# A nanobody against Tpau_2998, one mutation at a time

The starting design was a 126-residue nanobody that lay across the β-strands of its target, the Tsukamurella protein Tpau_2998, using its framework as well as its CDR loops. All structures and binding effects described here came from computation, not from measurement.

Target: MQPVESSAIEAAGYDPAEQILALRFTGGATYLYYEVPPEVFDDLLAAESTGRFVNGIVKPRFRAVAL

Starting binder: EVQLVESGGGLVQPGGSLRLSCAASGRTSGIIVMAWFRQAPGQEREFVAGILLGIGRELYADSVRGRFTNSRDNSKNTLYLQMNSLRAEDTAVYYCAALKLGRDAVTGRAFIVFYWGQGTLVTVSS

This is the structural model for those sequences.
Amino acid sequence: MQPVESSAIEAAGYDPAEQILALRFTGGATYLYYEVPPEVFDDLLAAESTGRFVNGIVKPRFRAVAL
Amino acid sequence: EVQLVESGGGLVQPGGSLRLSCAASGRTSGIIVMAWFRQAPGQEREFVAGILLGIGRELYADSVRGRFTNSRDNSKNTLYLQMNSLRAEDTAVYYCAALKLGRDAVTGRAFIVFYWGQGTLVTVSS
């Protein structure tokens, strides 16, 4: 299966105590996602395509703030 | 690594004002965001206001827009939050946060590290 690039993720971070996921996209936009379970972050790191995982799993499920 | 120290919390009446300060020290190069969050009892920690370093873009949660103002003193490496027209629902512990970009020395992957201060309590009550 070939990955499909829909967005480029430059960096990710996760605060397990607050369950906040931070994603930095190409171009410098940074988003915070709330109430993200640690297993979702583990799956993100293991995903074959980080961009597809974010667009398909993270964005639809979790409340976000654009920084 | 990065240390954040908040100050300026206290007790204030509805309609009043407070100014919070967050002093950053340590290895501050690579910080891409400085922000204020707050947490009321039984609630999740929520974004209040922030500054995207570099271009200086200011961002505000809808609940505080028009009432709270960020500012920064680069000579003191300090972030301020001016809070006006305070309401009972603004009662919370306010946390300063910094998001710092790092790079894994072995893999070369970029990552984001969260730094938090200890918090400063703001109580809005008559």

Residues are numbered sequentially along each chain, not by an antibody scheme. From CDR3, I112 and F114 covered a target patch around A12, I20 and A22, while the neighboring W116 hydrogen-bonded to target D15. Binder V33, F47 and L59 gathered around target L67, and binder I32 and L101 leaned on target R24. In the framework, R45 formed a salt bridge with target E18, and E44 sat near the like-charged target E35.

Each variant was made from the best design so far, called the parent, and compared with it.

## I112N

Binder I112, in CDR3, packed against target A11, A12 and A22 and made a backbone-to-backbone hydrogen bond with A12. Given asparagine here, the binder was predicted to bind far worse. No reliable pose emerged, so there were no new contacts to read. A patch of alanine methyl groups probably offered an amide nothing in exchange for shedding its water.

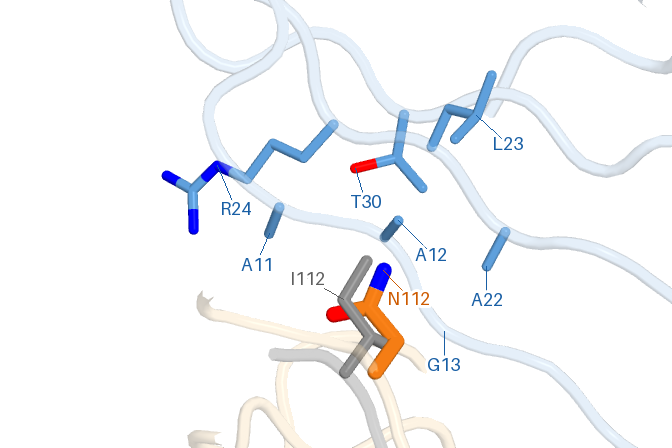
I112N beside target A11, A12 and A22, with the old side chain in gray, the new one in orange and target residues in blue. Only one of the repeated predictions is pictured each time, with dashes for its possible hydrogen bonds; the text follows the consensus of the predictions, so the two can differ.

## L101F

Binder L101, also in CDR3, rested against target R24. For the phenylalanine variant, the predicted affinity declined. The ring kept the contact with R24 and added one with target A11, so the contacts alone did not explain the loss. Touching more of the target was evidently not enough.

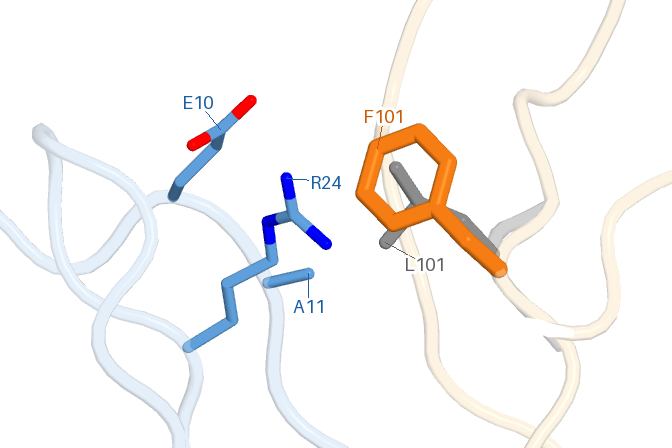
L101F with target E10, A11 and R24.

## I32P

Binder I32 met target R24 from CDR1. The binder with proline here was expected to bind much less avidly than the parent, and it could not be placed on the target with confidence. Proline restricts the backbone and removes its NH, so the mutation may have distorted the loop as well as shortening the side chain.

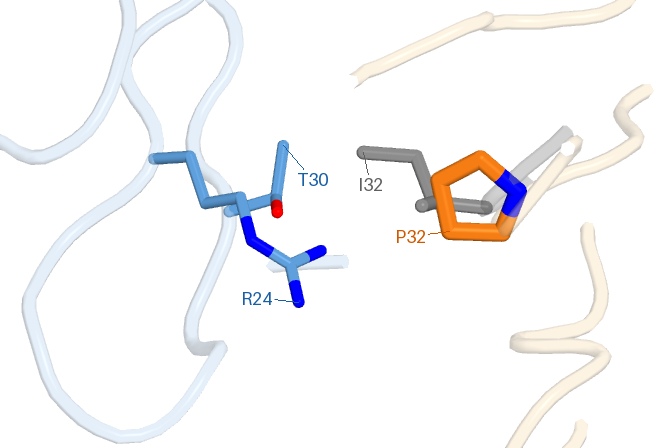
I32P laid onto the parent's pose, with target R24 and T30.

## G54E

Binder G54, in CDR2, had no consistent contact with the target. Given glutamate, the binder was predicted to bind better, and this variant became the parent. E54 formed a salt bridge with target R24. The gain probably came from putting a side chain within reach of the target where glycine had offered none, with charge pairing as one way to use that reach.

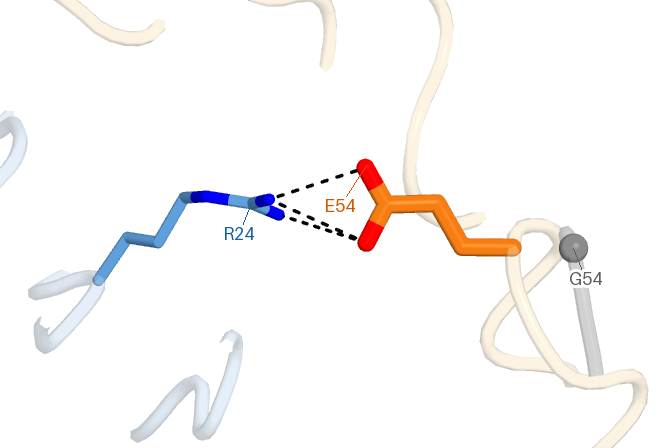
G54E with target R24.

## A110E

Binder A110, in CDR3, only grazed target E10, A11 and A12. For the glutamate variant, the computed affinity held about steady, and the parent was kept. The new carboxylate lay close to that of target E10. Like charges repel, but at the rim of an interface water may screen them enough to make the cost small.

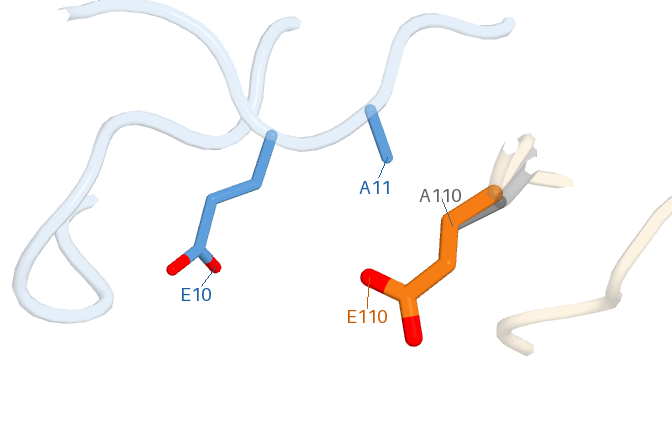
A110E with target E10 and A11.

## R57Y

Binder R57, in CDR2, made only glancing contact with target L67. With tyrosine here, the binder was expected to bind less avidly than the parent. The ring found no steady partner. So faint a lost contact hardly explained the result, though the arginine's flexible reach or positive charge may have been useful near the end of the target chain.

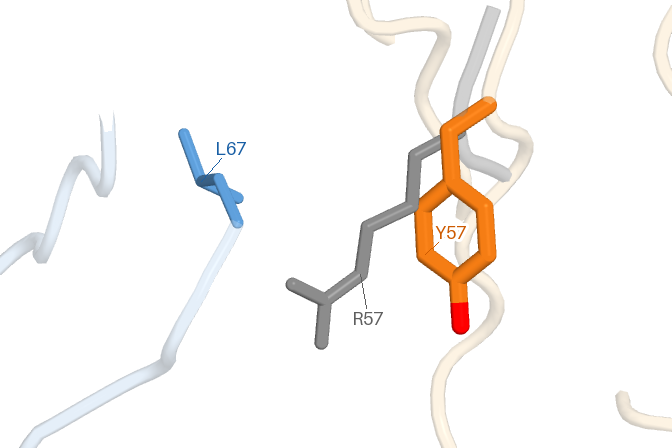
R57Y with target L67.

## V106Y

Binder V106 lay in CDR3 without any lasting contact with the target. Given tyrosine, the binder was predicted to bind much as before, and the mutation was not kept. The larger side chain did not engage the target either, presumably because this part of the loop lay outside the interface.

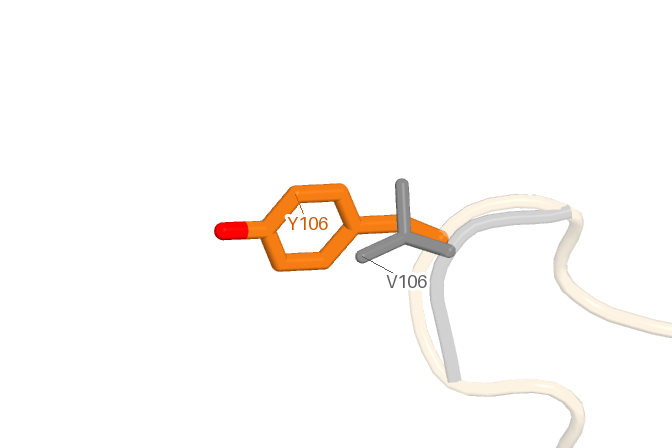
V106Y, with no target residue near enough to be drawn.

## F111Y

Binder F111, in CDR3, brushed target A11 and A12. For the tyrosine variant, the modelled affinity was essentially unchanged, and the parent stayed. The ring brushed the same alanines, and its added hydroxyl apparently neither found a partner nor got in the way.

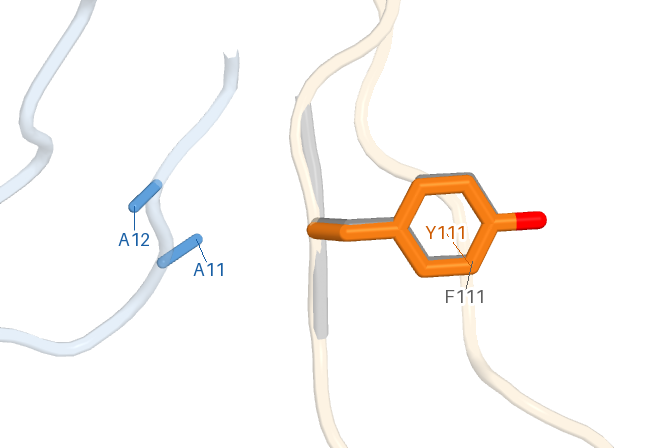
F111Y with target A11 and A12.

## F114D

Binder F114, in CDR3, nestled among target Y14, D15, I20, A22 and L32. The binder with aspartate here was expected to bind far less avidly than the parent, and it settled into no trustworthy pose. The mutation probably did harm twice over, removing a ring from a largely hydrophobic site and bringing a negative charge toward target D15.

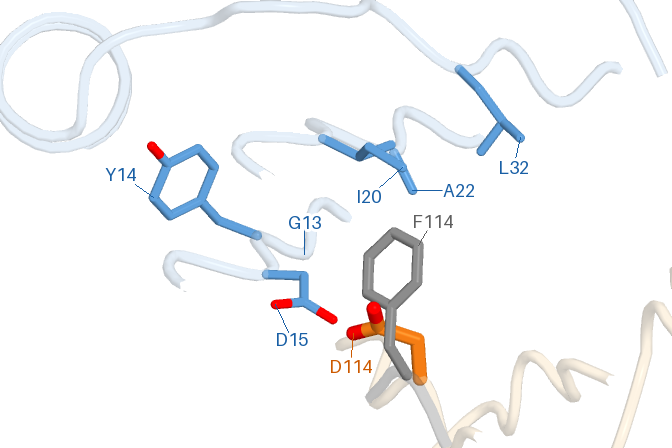
F114D laid onto the parent's pose, with target Y14, D15, I20, A22 and L32.

## A110I

Binder A110 still skimmed target E10, A11 and A12. Given isoleucine, the binder was predicted to bind about as well as before, so alanine remained. I110 packed against target A11, but a small contact at the edge of the site probably buried too little surface to matter.

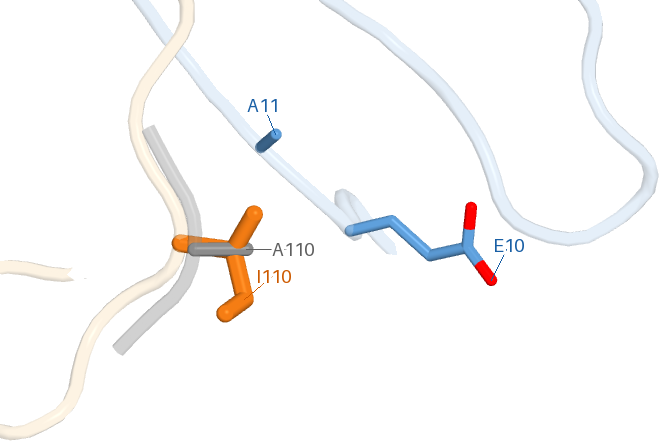
A110I with target E10 and A11.

## L52N

Binder L52, in CDR2, sat loosely against target G28, T30 and L67. For the asparagine variant, the predicted affinity improved, and the parent now carried G54E/L52N.

N52 hydrogen-bonded to the backbone of target G28 and L67 and packed against L67. Its surroundings adjusted too: binder V33 gained contact with target T30, and binder I55 with target G28. Farther off, binder F47 lost its backbone hydrogen bond to target Y34, and binder F114 lost contact with target L32. The likely explanation was that this spot presented polar backbone groups, which a short amide could satisfy and the similarly sized leucine could not.

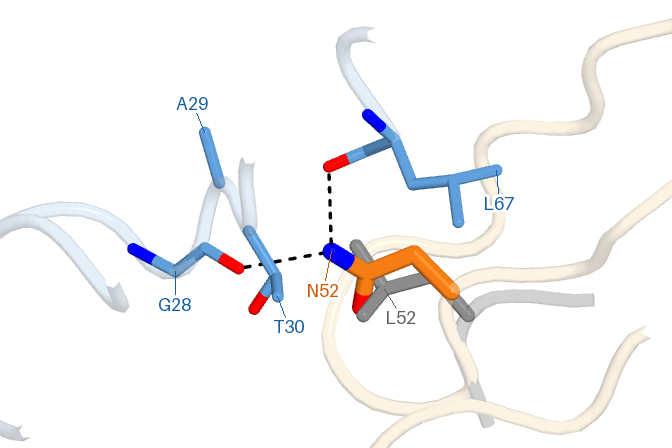
L52N with target G28, A29, T30 and L67.

## I51G

Binder I51, next door in CDR2, scarcely reached target L67. With glycine here, the binder was expected to bind about as avidly as the parent, which was retained. The faint contact with L67 survived removal of the whole side chain, suggesting that the isoleucine contributed little to the interface. Its value to the nanobody's own fold was a separate question.

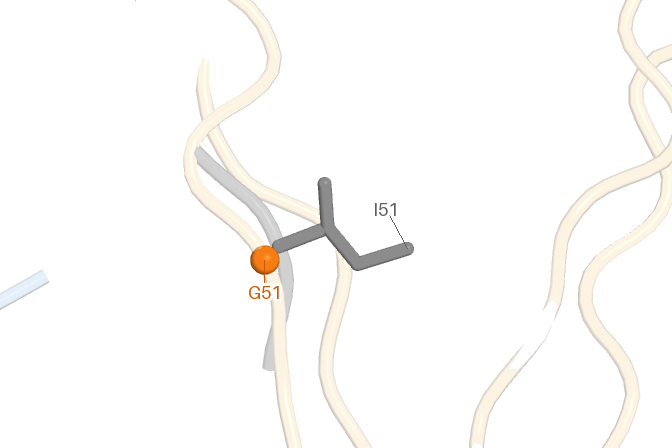
I51G, with no target residue near enough to be drawn.

## N52M

Binder N52 linked the backbones of target G28 and L67 through hydrogen bonds. Given methionine, the binder was predicted to bind worse. M52 still packed against L67, but the hydrogen bonds were gone. Binder F47 and F114 recovered their earlier contacts, binder V33 lost target T30, and binder F37 shifted from target I20 and Y34 to L32. As with leucine, a nonpolar side chain seemed a poor match for this stretch of backbone.

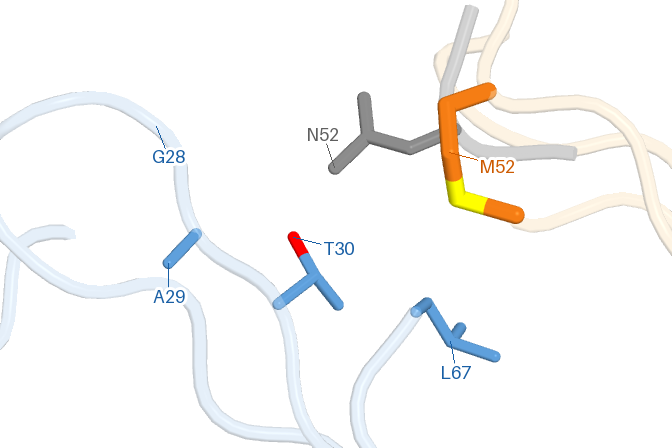
N52M with target G28, A29, T30 and L67.

## F114Y

In this parent, binder F114 packed against target Y14, D15, I20 and A22. For the tyrosine variant, the computed affinity declined. The ring kept all those contacts, and Y114 even added hydrogen bonds to the backbone of target I20 and A22, so the contacts gave no obvious reason. Perhaps burying the hydroxyl cost more in lost water or strain than those bonds repaid.

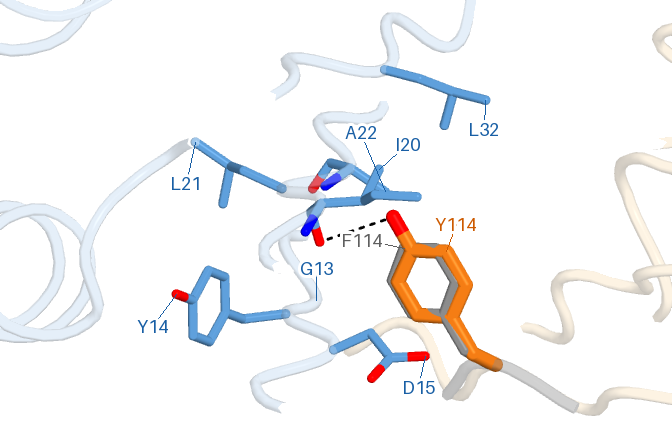
F114Y with target Y14, D15, I20 and A22.

## G50D

Binder G50, in CDR2, lay just within reach of target L67. The binder with aspartate here was expected to bind less avidly than the parent. D50 packed against L67, while binder V33 lost target T30 and binder F37 traded target I20 and Y34 for L32. A carboxylate pressed against a leucine was probably poorly solvated, and its bulk may have nudged the binder out of its seat.

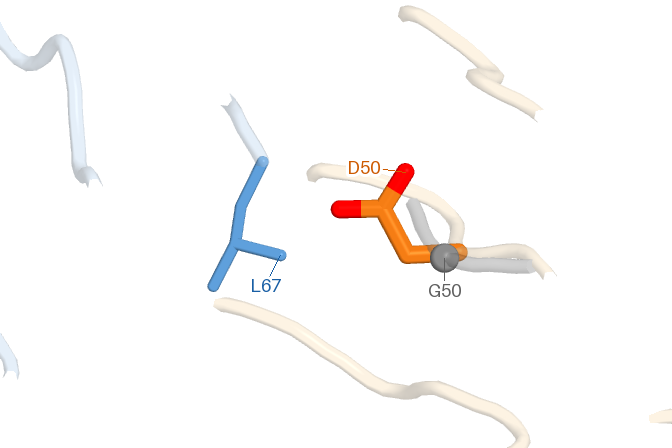
G50D with target L67.

## N52F

Binder N52 packed against target L67 and hydrogen-bonded to its backbone and that of G28. Given phenylalanine, the binder was predicted to bind far worse.

Despite its size, the ring only grazed target R24, G28, T30 and L67. Binder V33 and I55 lost their contacts with target T30 and G28. Binder R57 gained a hydrogen bond to the backbone of L67, and the earlier F47 and F114 contacts returned, but these did not compensate. The ring could not replace the amide's hydrogen bonds and was probably too bulky to settle in.

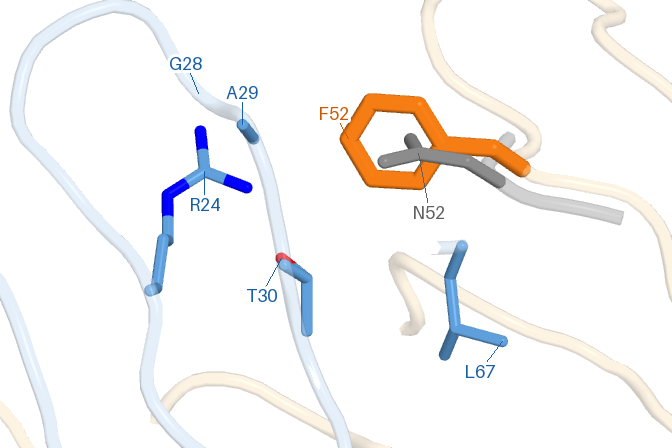
N52F with target R24, G28, T30 and L67.

## A110I on the G54E/L52N parent

Isoleucine again replaced binder A110, which still lightly touched target E10, A11 and A12. The predicted affinity held about steady, and the mutation was not carried forward. I110 packed against A11 as before, suggesting that the change in CDR2 had left this position just as permissive.

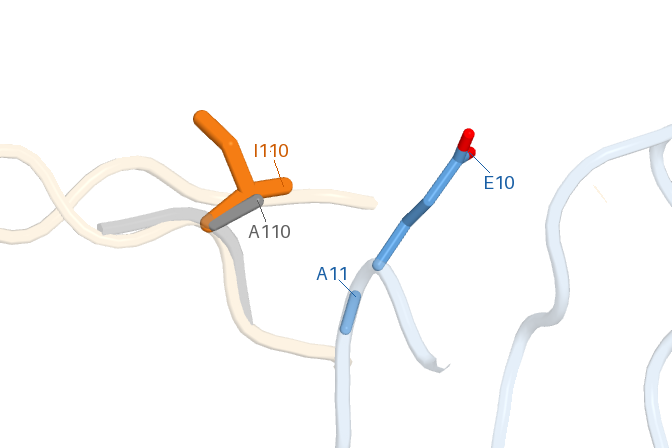
A110I with target E10 and A11.

## I51L

Binder I51 had only its marginal contact with target L67. With leucine, the binder was expected to bind about as avidly as the parent, and isoleucine stayed. L51 was just as marginal. Together with the glycine variant, this suggested that the target was largely indifferent to this side chain.

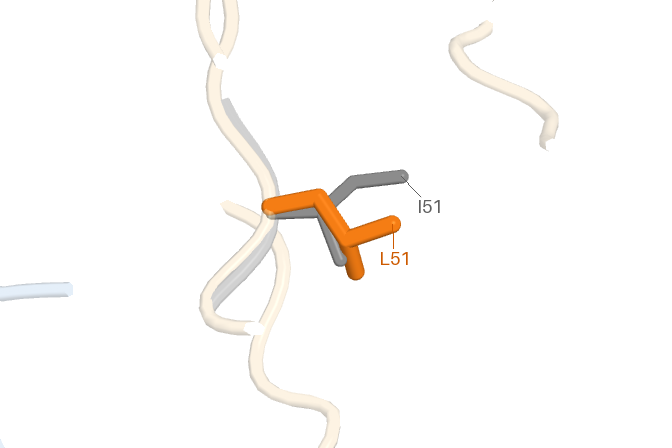
I51L, with no target residue near enough to be drawn.

## E54Y

Binder E54 formed the salt bridge with target R24. Given tyrosine, the binder was predicted to bind much the same, so glutamate was kept. The salt bridge disappeared, but Y54 packed against target G28 and binder I32 regained contact with R24. One set of interactions apparently made up for the other, so a negative charge was not essential here.

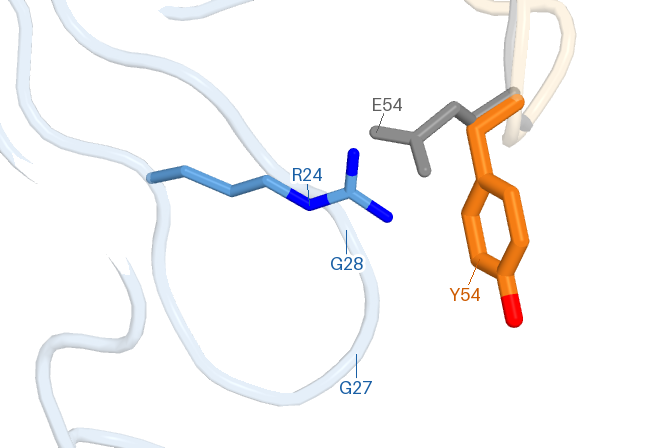
E54Y with target R24, G27 and G28.

## G54E/L52N

The best design overall carried G54E/L52N, both in CDR2. It was predicted to bind far better than the starting design, and its interface was modelled with confidence.

Final binder: EVQLVESGGGLVQPGGSLRLSCAASGRTSGIIVMAWFRQAPGQEREFVAGINLEIGRELYADSVRGRFTNSRDNSKNTLYLQMNSLRAEDTAVYYCAALKLGRDAVTGRAFIVFYWGQGTLVTVSS

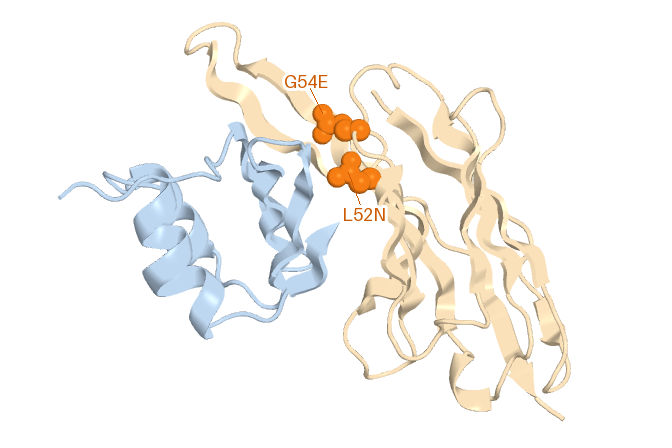
The whole final complex, with the target in pale blue, the binder in pale orange and the side chains changed by G54E/L52N as orange spheres.

## What this target wanted from a binder

The predictions favored hydrophobic anchors in CDR3: I112 on target A11, A12 and A22, and F114 among target Y14, D15, I20 and A22. Around target R24, they preferred binder I32 to proline and binder L101 to phenylalanine.

In CDR2, they favored a compact amide at position 52, able to hydrogen-bond to the backbone of target G28 and L67. Position 54 did best with a side chain that reached the target, whether glutamate to R24 or tyrosine to G28. Glycine at 50 and arginine at 57 were worth keeping, and in the final model R57 packed against target L67 and hydrogen-bonded to the backbone of A66.

Binder V33, F37, F47, I55, L59 and W116 supplied further packing, while R45 paired with target E18 and E44 remained beside target E35. None of these was mutated, so their individual worth was untested. Binder positions 51, 106, 110 and 111 tolerated the substitutions tried but offered no predicted gain.

The predictions argued against polar or charged groups at the CDR3 anchors, even a tyrosine hydroxyl at 114, and against proline at 32, aspartate at 50 and nonpolar side chains at 52, especially a bulky ring. Extra contacts were no guarantee of better predicted binding. What the models favored was nonpolar side chains on the target's hydrophobic strand surface and a small hydrogen-bonding partner for its backbone at G28 and L67.